# Side-chain preferences of a minibinder for a MarR family regulator

A tryptophan in the target's first helix presents a broad aromatic face at one side of the binding site. The target is a DNA-binding MarR family transcriptional regulator, and the binder is a 75-residue protein with four helices. All structures and binding outcomes here come from computational prediction, not from experiment.

Target sequence: MDTVVWDRVVTLHGMVSQRLAKEMQRRHGIGMSEYQALCQLVHADDGELRMQELAELVGLNQSSVSRLVARLESAGLTQRDLCPKDRRGVYTVITEQGRALHAKAEPTYRKAVTEALNEAAADNRLTEFVAELRA

Starting binder sequence: MRKVIAFVLALLFNPILVREILKRFAERYGPSFLEQLEKFIEDGIENVEDPELKQKLKAILKQVRKLKEEKKKKQ

Predicted starting complex, target first:
């Protein structure tokens, strides 16, 4: 594989991620990991996931997802659901407030991605990659 | 190759439905797409220095390998 291709992927990923993180924090007071977790929970059955499942879906290690879930609980966006069967563990469950925040944040996410890609398209190193992504 | 690159970028920017998107593309393009995708992601993991991006690629690779294994069992 071509290392130049991966350098361009890294550059584009950084540009998009930075804009997304900035807009999510500015408009909704959450980070990108919080938004990604809410999205996964919204699409999960009954709005709930085990911590291991959430970590796998958002691509975080266990310590990072534990801190993320703590932040979500503190903000009232998720809550713990203690299974009566203790051996099955603890689920993170999205609250109505979490669903509401996700609904408000989704347009912000889509707009920020579009704006970041428009900016990247003006960079001649990335123009072709942006065009392929949008095709 | 360009489709594989665009697909990886799409997954990186919209990881919410990785499993569902991956299933649809595997059905549309067949097992050779999964093989090309696997090799491209493995190359990225070796070449990318950013630990957070590397971790995201590893998570995607895990899903690709899982789906490949599932499709082999249906044969």
């Amino acid at each position: 594989m071509d290392t130049v291709v991966w350098d361009r992927v890294v550059t584009l990923h950084g540009m998009v991620s930075q804009r997304l993180a900035k807009e999510m924090q500015r408009r909704h007071g959450i980070g990108m990991s919080e938004y990604q977790a809410l999205c996964q929970l919204v699409h999960a059955d009954d709005g709930e996931l085990r911590m291991q499942e959430l970590a796998e879906l958002v691509g975080l290690n266990q310590s990072s997802v534990s801190r993320l879930v703590a932040r979500l609980e503190s903000a009232g966006l998720t809550q713990r659901d203690l299974c009566p069967k203790d051996r099955r563990g603890v689920y993170t469950v999205i609250t109505e407030q979490g669903r509401a925040l996700h609904a408000k944040a989704e347009p912000t996410y889509r707009k920020a991605v579009t704006e970041a890609l428009n900016e990247a398209a003006a960079d001649n190193r990335l123009t072709e990659f942006v065009a392929e992504l949008r095709a | 190759m360009r489709k594989v690159i665009a697909f990886v970028l799409a997954l990186l920017f919209n990881p919410i439905l990785v499993r569902e998107i991956l299933k649809r593309f595997a059905e549309r393009y067949g097992p050779s797409f999964l093989e090309q995708l696997e090799k491209f992601i493995e190359d990225g993991i070796e070449n990318v220095e950013d630990p957070e991006l590397k971790q995201k690629l590893k998570a995607i690779l895990k899903q690709v390998r899982k789906l490949k294994e599932e499709k082999k069992k249906k044969q």

In the starting model, binder helix 1 lies against hydrophobic residues from both ends of the target chain, helix 2 reaches target Gln40, and helices 3 and 4 cover target Trp6. Every mutation is in the binder. Each mutant is compared with the parent sequence, meaning the best design up to that point, and its mutations are kept only where stated.

## The target's C-terminus and first helix

Ala10→Arg comes out ahead in the prediction and enters the parent sequence. Alanine in helix 1 only grazes target Leu133, whereas arginine rests against it and hydrogen-bonds to its backbone. Carbonyls near a helix end often lack partners, which may explain why a long donor suits this spot.

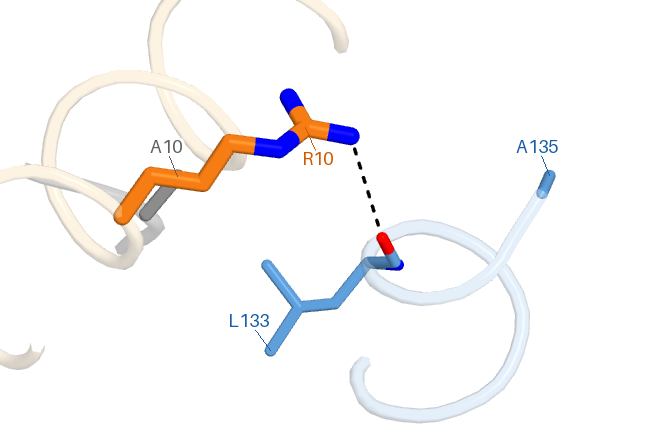
Ala10→Arg beside target Leu133 and Ala135, with the old side chain in gray, the new one in orange and target residues in blue. Dashes in these pictures mark polar contacts in a single prediction; the text counts only contacts that most of the models share.

With Leu57→Phe, predicted binding is reduced. The helix 4 leucine lies against target Trp6, and the mutant has no reliable docking arrangement. A larger, rigid ring may not fit the available space.

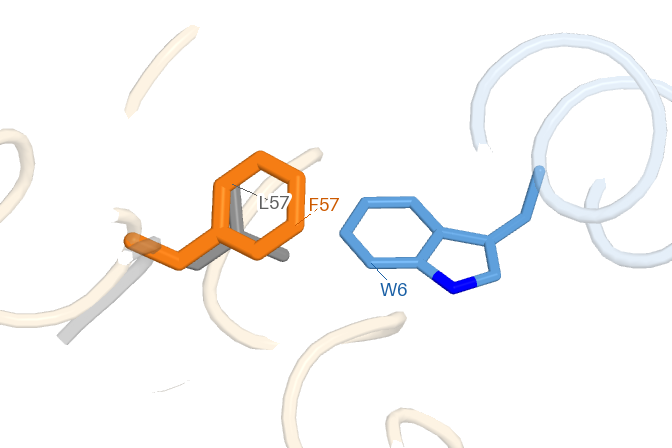
Leu57→Phe beside target Trp6.

Pro15→Ala + Asn47→Asp + Leu53→Asp falls far behind in the prediction. In the parent sequence, Pro15 meets target Gln36 and Gln40, Asn47 touches target Met1, and Leu53 covers target Val10 and His13. The mutant cannot be placed confidently. A carboxylate on that largely nonpolar patch is a plausible cause, but it is not tested alone.

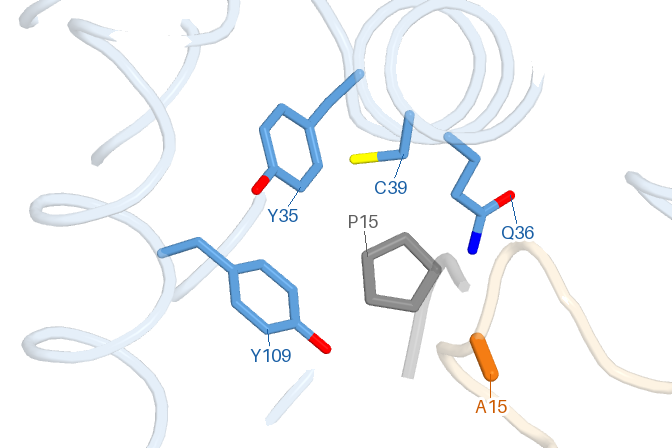
Pro15→Ala, laid onto the parent's pose, near target Tyr35, Gln36, Cys39 and Tyr109.

Predicted binding drops sharply for Arg2→Glu + Leu53→His, which also yields no trustworthy pose. Glutamate reverses the charge that pairs with target Glu132, while histidine puts a polar ring where leucine meets target Val10 and His13. Either could be responsible.

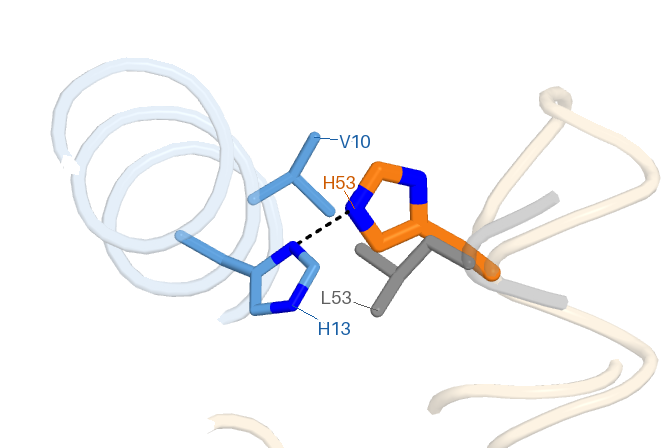
Leu53→His beside target Val10 and His13.

Arg10→His + Leu12→Ala + Leu57→Met comes out far behind in the prediction. The original residues contact target Leu133, His13 and Trp6, respectively. With all three replaced, the binder's placement is uncertain and no single mutation can be blamed.

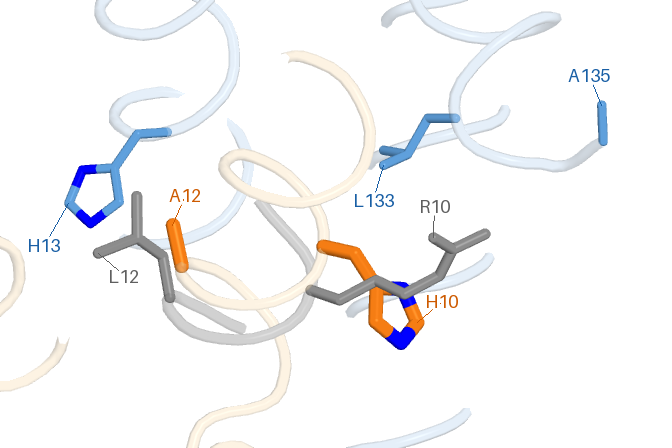
Arg10→His and Leu12→Ala near target His13, Leu133 and Ala135.

## The middle of the site

Ile16→Val + Asp43→Ser improves predicted binding, and both mutations are kept. Valine in helix 2 keeps isoleucine's contact with target His43 and touches Cys39, but loses the backbone hydrogen bond to Gln40. Serine in helix 3 gives up aspartate's hydrogen bond to target Trp6. Elsewhere, binder Gln55 engages target Val58 and Leu60 while some hydrophobic contacts lapse, so the gain may reflect a small shift of the whole binder.

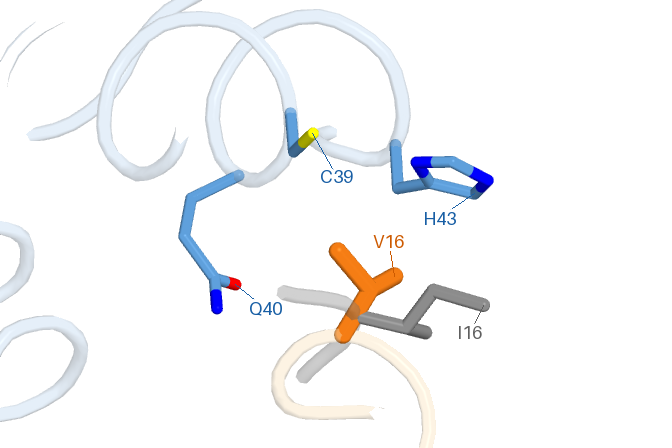
Ile16→Val beside target Cys39, Gln40 and His43.

Leu12→Met comes out behind in the prediction. Both side chains only brush target Val9 and His13, but in the mutant binder Leu9 loses contact with target Leu133. The flexible methionine may support helix 1 less well.

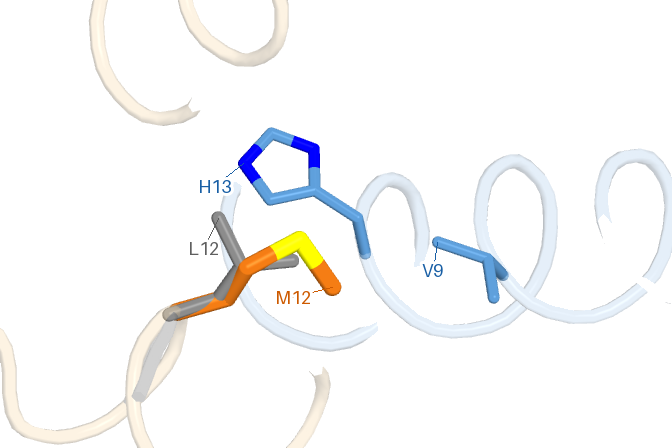
Leu12→Met near target Val9 and His13.

Predicted binding is essentially unchanged by Asn47→Lys + Gln55→Lys + Lys71→Ile. Lys55 loses glutamine's hydrogen bond to the target Val58 backbone and most of its packing on the adjacent loop. Lys47 gains a contact with target Asp2, and some hydrophobic contacts return, perhaps compensating. Position 71 makes no lasting contact with either side chain.

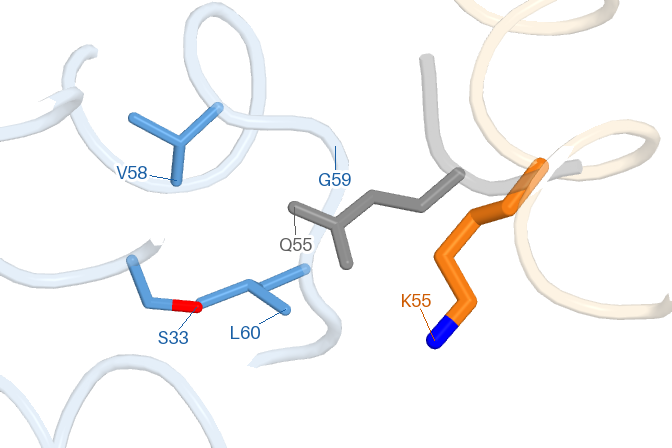
Gln55→Lys near target Ser33, Val58, Gly59 and Leu60.

Lys3→Glu + Lys56→Gln comes out ahead in the prediction and joins the parent sequence. Gln56 in helix 4 keeps lysine's hydrogen bond to target His13 without the charge. Position 3, previously free of steady contacts, now puts an acid near target Glu132, which would ordinarily be unfavorable. New contacts from binder Leu12, Val16 and Gln55 to target His13, Gln40 and Ser33, respectively, may outweigh this.

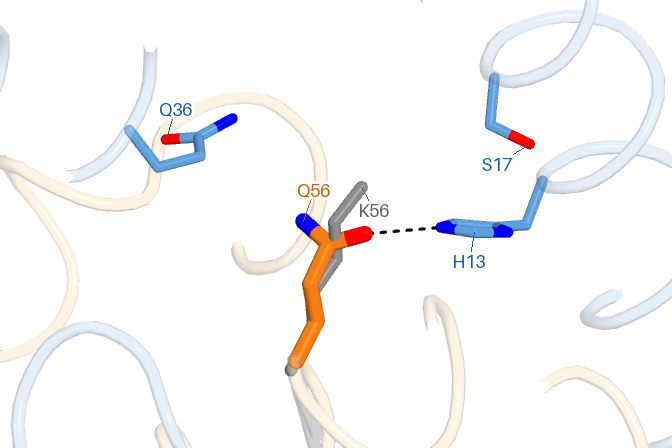
Lys56→Gln near target His13, Ser17 and Gln36.

Gln36→Ser makes no appreciable difference to predicted binding. Neither side chain at this helix 3 position touches the target consistently.

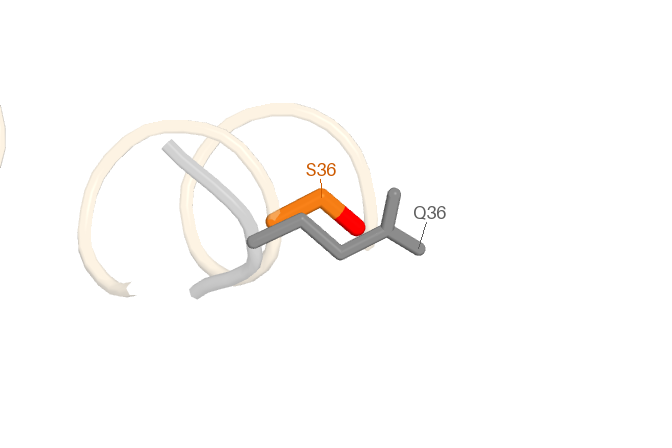
Gln36→Ser, with no target residue close enough to be drawn.

For Arg10→Glu + Pro15→Arg, predicted binding is greatly reduced. Arg15 retains proline's backbone hydrogen bond to target Gln40 and touches Gln36. Glu10, however, cannot donate the hydrogen bonds that arginine makes to the backbone of target Glu132 and Leu133, and binder Arg2 loses its salt bridge to target Glu128. A weakened hold on this acidic end is a likely explanation, although position 15 may contribute.

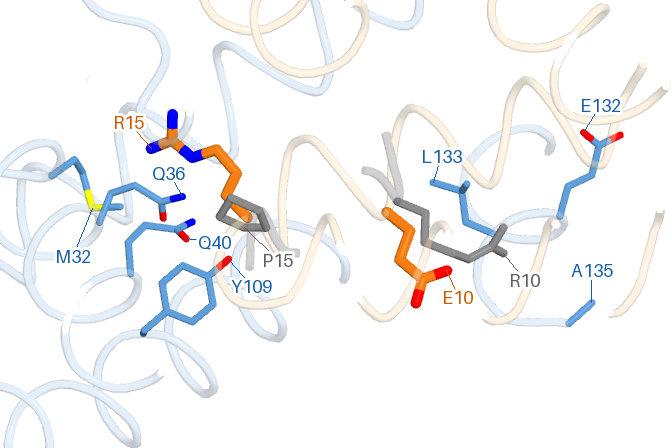
Pro15→Arg and Arg10→Glu near target Gln36, Gln40, Glu132 and Leu133.

## The Gly59–Leu60 loop and the helix 1 surface

Ala59→Ser reduces predicted binding. The helix 4 alanine rests on target Val58, while serine instead hydrogen-bonds to the backbone of target Glu56 and Leu57. The salt bridge from binder Lys62 to target Glu56 also disappears, so the new bonds may not repay what is lost.

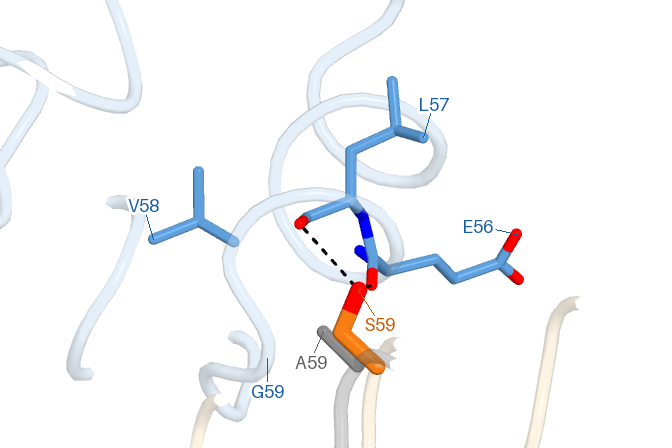
Ala59→Ser beside target Glu56, Leu57, Val58 and Gly59.

With Phe13→Leu + Gln55→Arg + Lys62→Ile, predicted binding is improved, and all three are carried forward. Leu13 keeps the contact with target Val16 and the backbone hydrogen bond to Tyr109, but no longer reaches His13 or Leu133. Ile62 touches target Glu56 without lysine's salt bridge. Arg55 lies across target Ser33, Val58, Gly59 and Leu60, retains the bond to the Val58 backbone, and hydrogen-bonds to Gln36 in place of Ser33. Its long stem and polar tip make it a plausible, though unisolated, source of the gain.

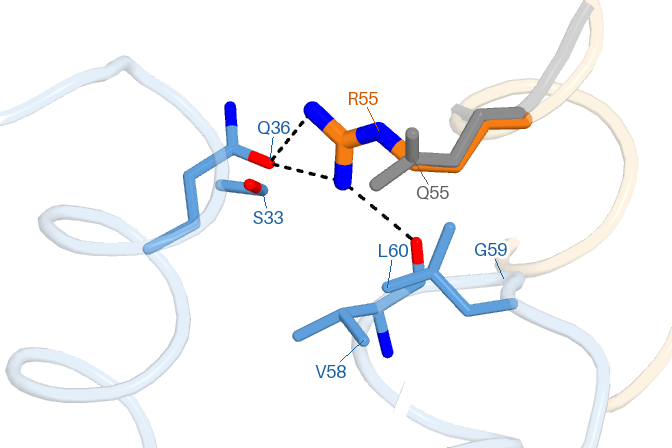
Gln55→Arg among target Ser33, Gln36, Val58, Gly59 and Leu60.

Ala6→Asp + Ser43→Ala + Arg55→Ile ends up far behind in the prediction. Ile55 still touches target Gly59 and Leu60 but forms neither of arginine's hydrogen bonds. Asp6 loosens alanine's packing on target Glu132 and Leu133 and adds negative charge to an acidic region. Position 43 remains only lightly in touch with target Trp6, so the other two mutations are the likelier causes.

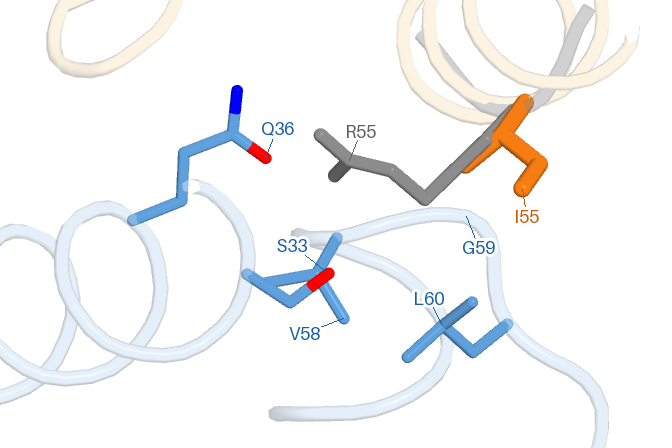
Arg55→Ile near target Ser33, Gln36, Val58, Gly59 and Leu60.

Leu13→Phe + Ala59→Ser comes out about level in the prediction. Phenylalanine regains target His13 and Leu133, and serine again trades packing on target Val58 for hydrogen bonds to the backbone. The ring may offset serine's earlier cost, or that cost may be smaller now that binder position 62 has no salt bridge to lose.

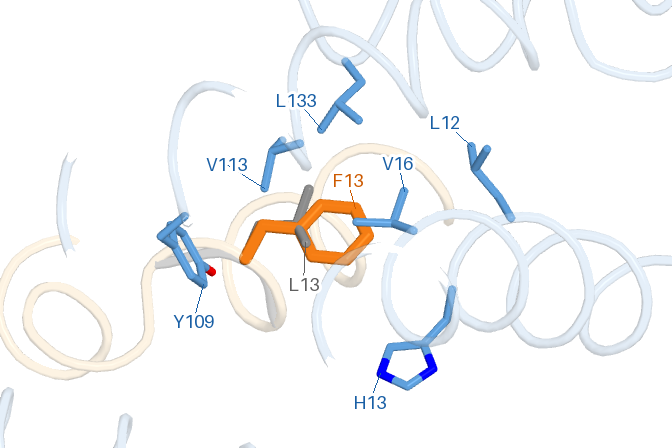
Leu13→Phe among target Leu12, His13, Val16, Tyr109, Val113 and Leu133.

Arg2→Lys leaves predicted binding about the same. Lysine loses contact with target Glu132 but preserves the Glu128 salt bridge and the packing on Phe129, suggesting that either long cation serves.

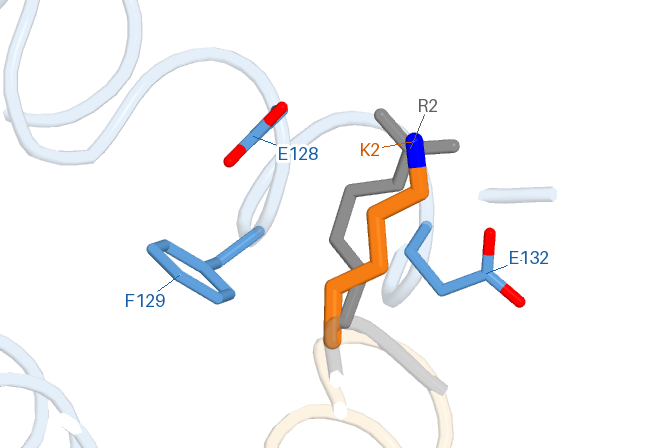
Arg2→Lys beside target Glu128, Phe129 and Glu132.

Ala6→Phe + Arg55→Val strongly reduces predicted binding. Valine, like isoleucine, touches only Gly59 and Leu60 on the target. Phe6 adds a contact with target Phe129, but binder Arg2 loses both that residue and its Glu128 salt bridge. Crowding by the ring may therefore compound the loss of Arg55's hydrogen bonds.

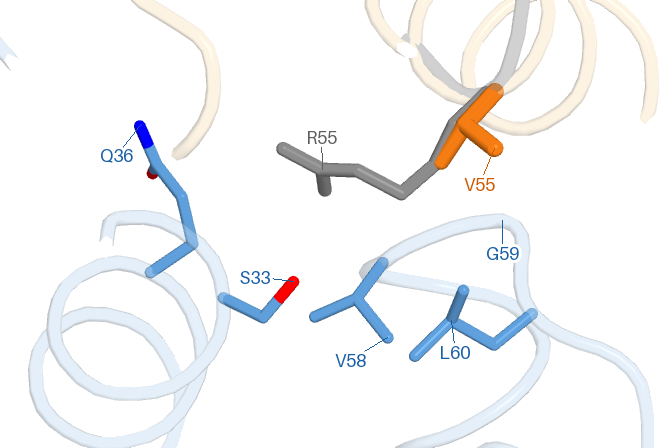
Arg55→Val near target Ser33, Gln36, Val58, Gly59 and Leu60.

Asn47→Lys + Arg55→Gly comes out behind in the prediction. Glycine barely reaches the target loop, and binder Ala59 loses target Val58. Lys47 only skims target Met1 and Thr3 and appeared earlier in a neutral mutant, which points to position 55. The drop is smaller than with isoleucine or valine, hinting that the accompanying position 6 mutations carried their own cost.

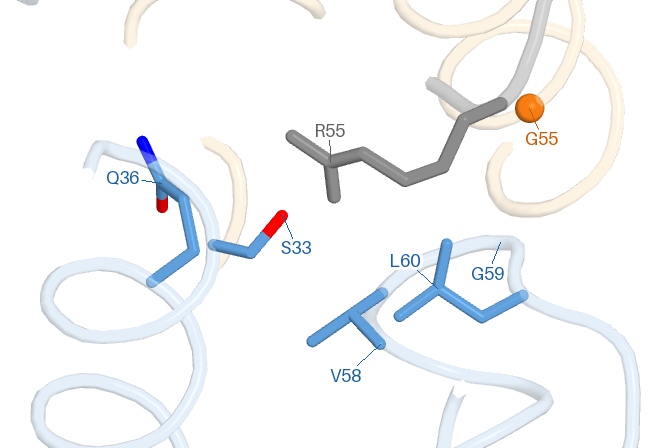
Arg55→Gly near target Ser33, Gln36, Val58, Gly59 and Leu60.

## What the target favors

The best design carries Lys3→Glu + Ala10→Arg + Phe13→Leu + Ile16→Val + Asp43→Ser + Gln55→Arg + Lys56→Gln + Lys62→Ile. It comes out far ahead of the starting design in the prediction, with a confidently modelled interface.

Final binder sequence: MREVIAFVLRLLLNPVLVREILKRFAERYGPSFLEQLEKFIESGIENVEDPELKRQLKAILIQVRKLKEEKKKKQ

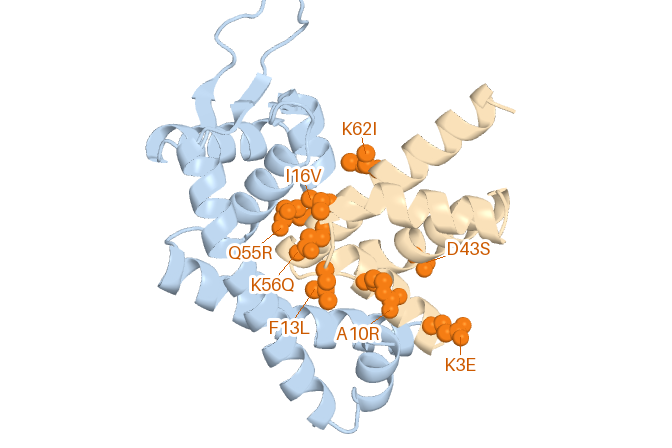
The final complex, with the target in pale blue, the binder in pale orange and side chains that differ from the start as orange spheres.

The predictions favor a hydrophobic center. Binder Ile5, Leu9, Leu12 and leucine or phenylalanine at position 13 cover the target's first and last helices, while Phe40, Leu53 and Leu57 cover target Val5, Trp6 and Val10. Binder Pro15 and Val16 sit against the helix bearing target Gln40, and Gln56 hydrogen-bonds to target His13.

At the edges, they favor long, positively charged side chains: arginine or lysine at binder position 2 for target Glu128, arginine at 10 for the C-terminal backbone, and arginine at 55 for target Gln36 and the Val58 backbone. Alanine is the best-supported choice at binder positions 6 and 59.

The clearest substitutions to avoid are phenylalanine at binder position 57 and methionine at 12. Evidence from combined mutations also argues against acids at 2, 6 and 10, bulk at 6, polar residues at 53, and side chains at 55 that cannot hydrogen-bond across the target loop.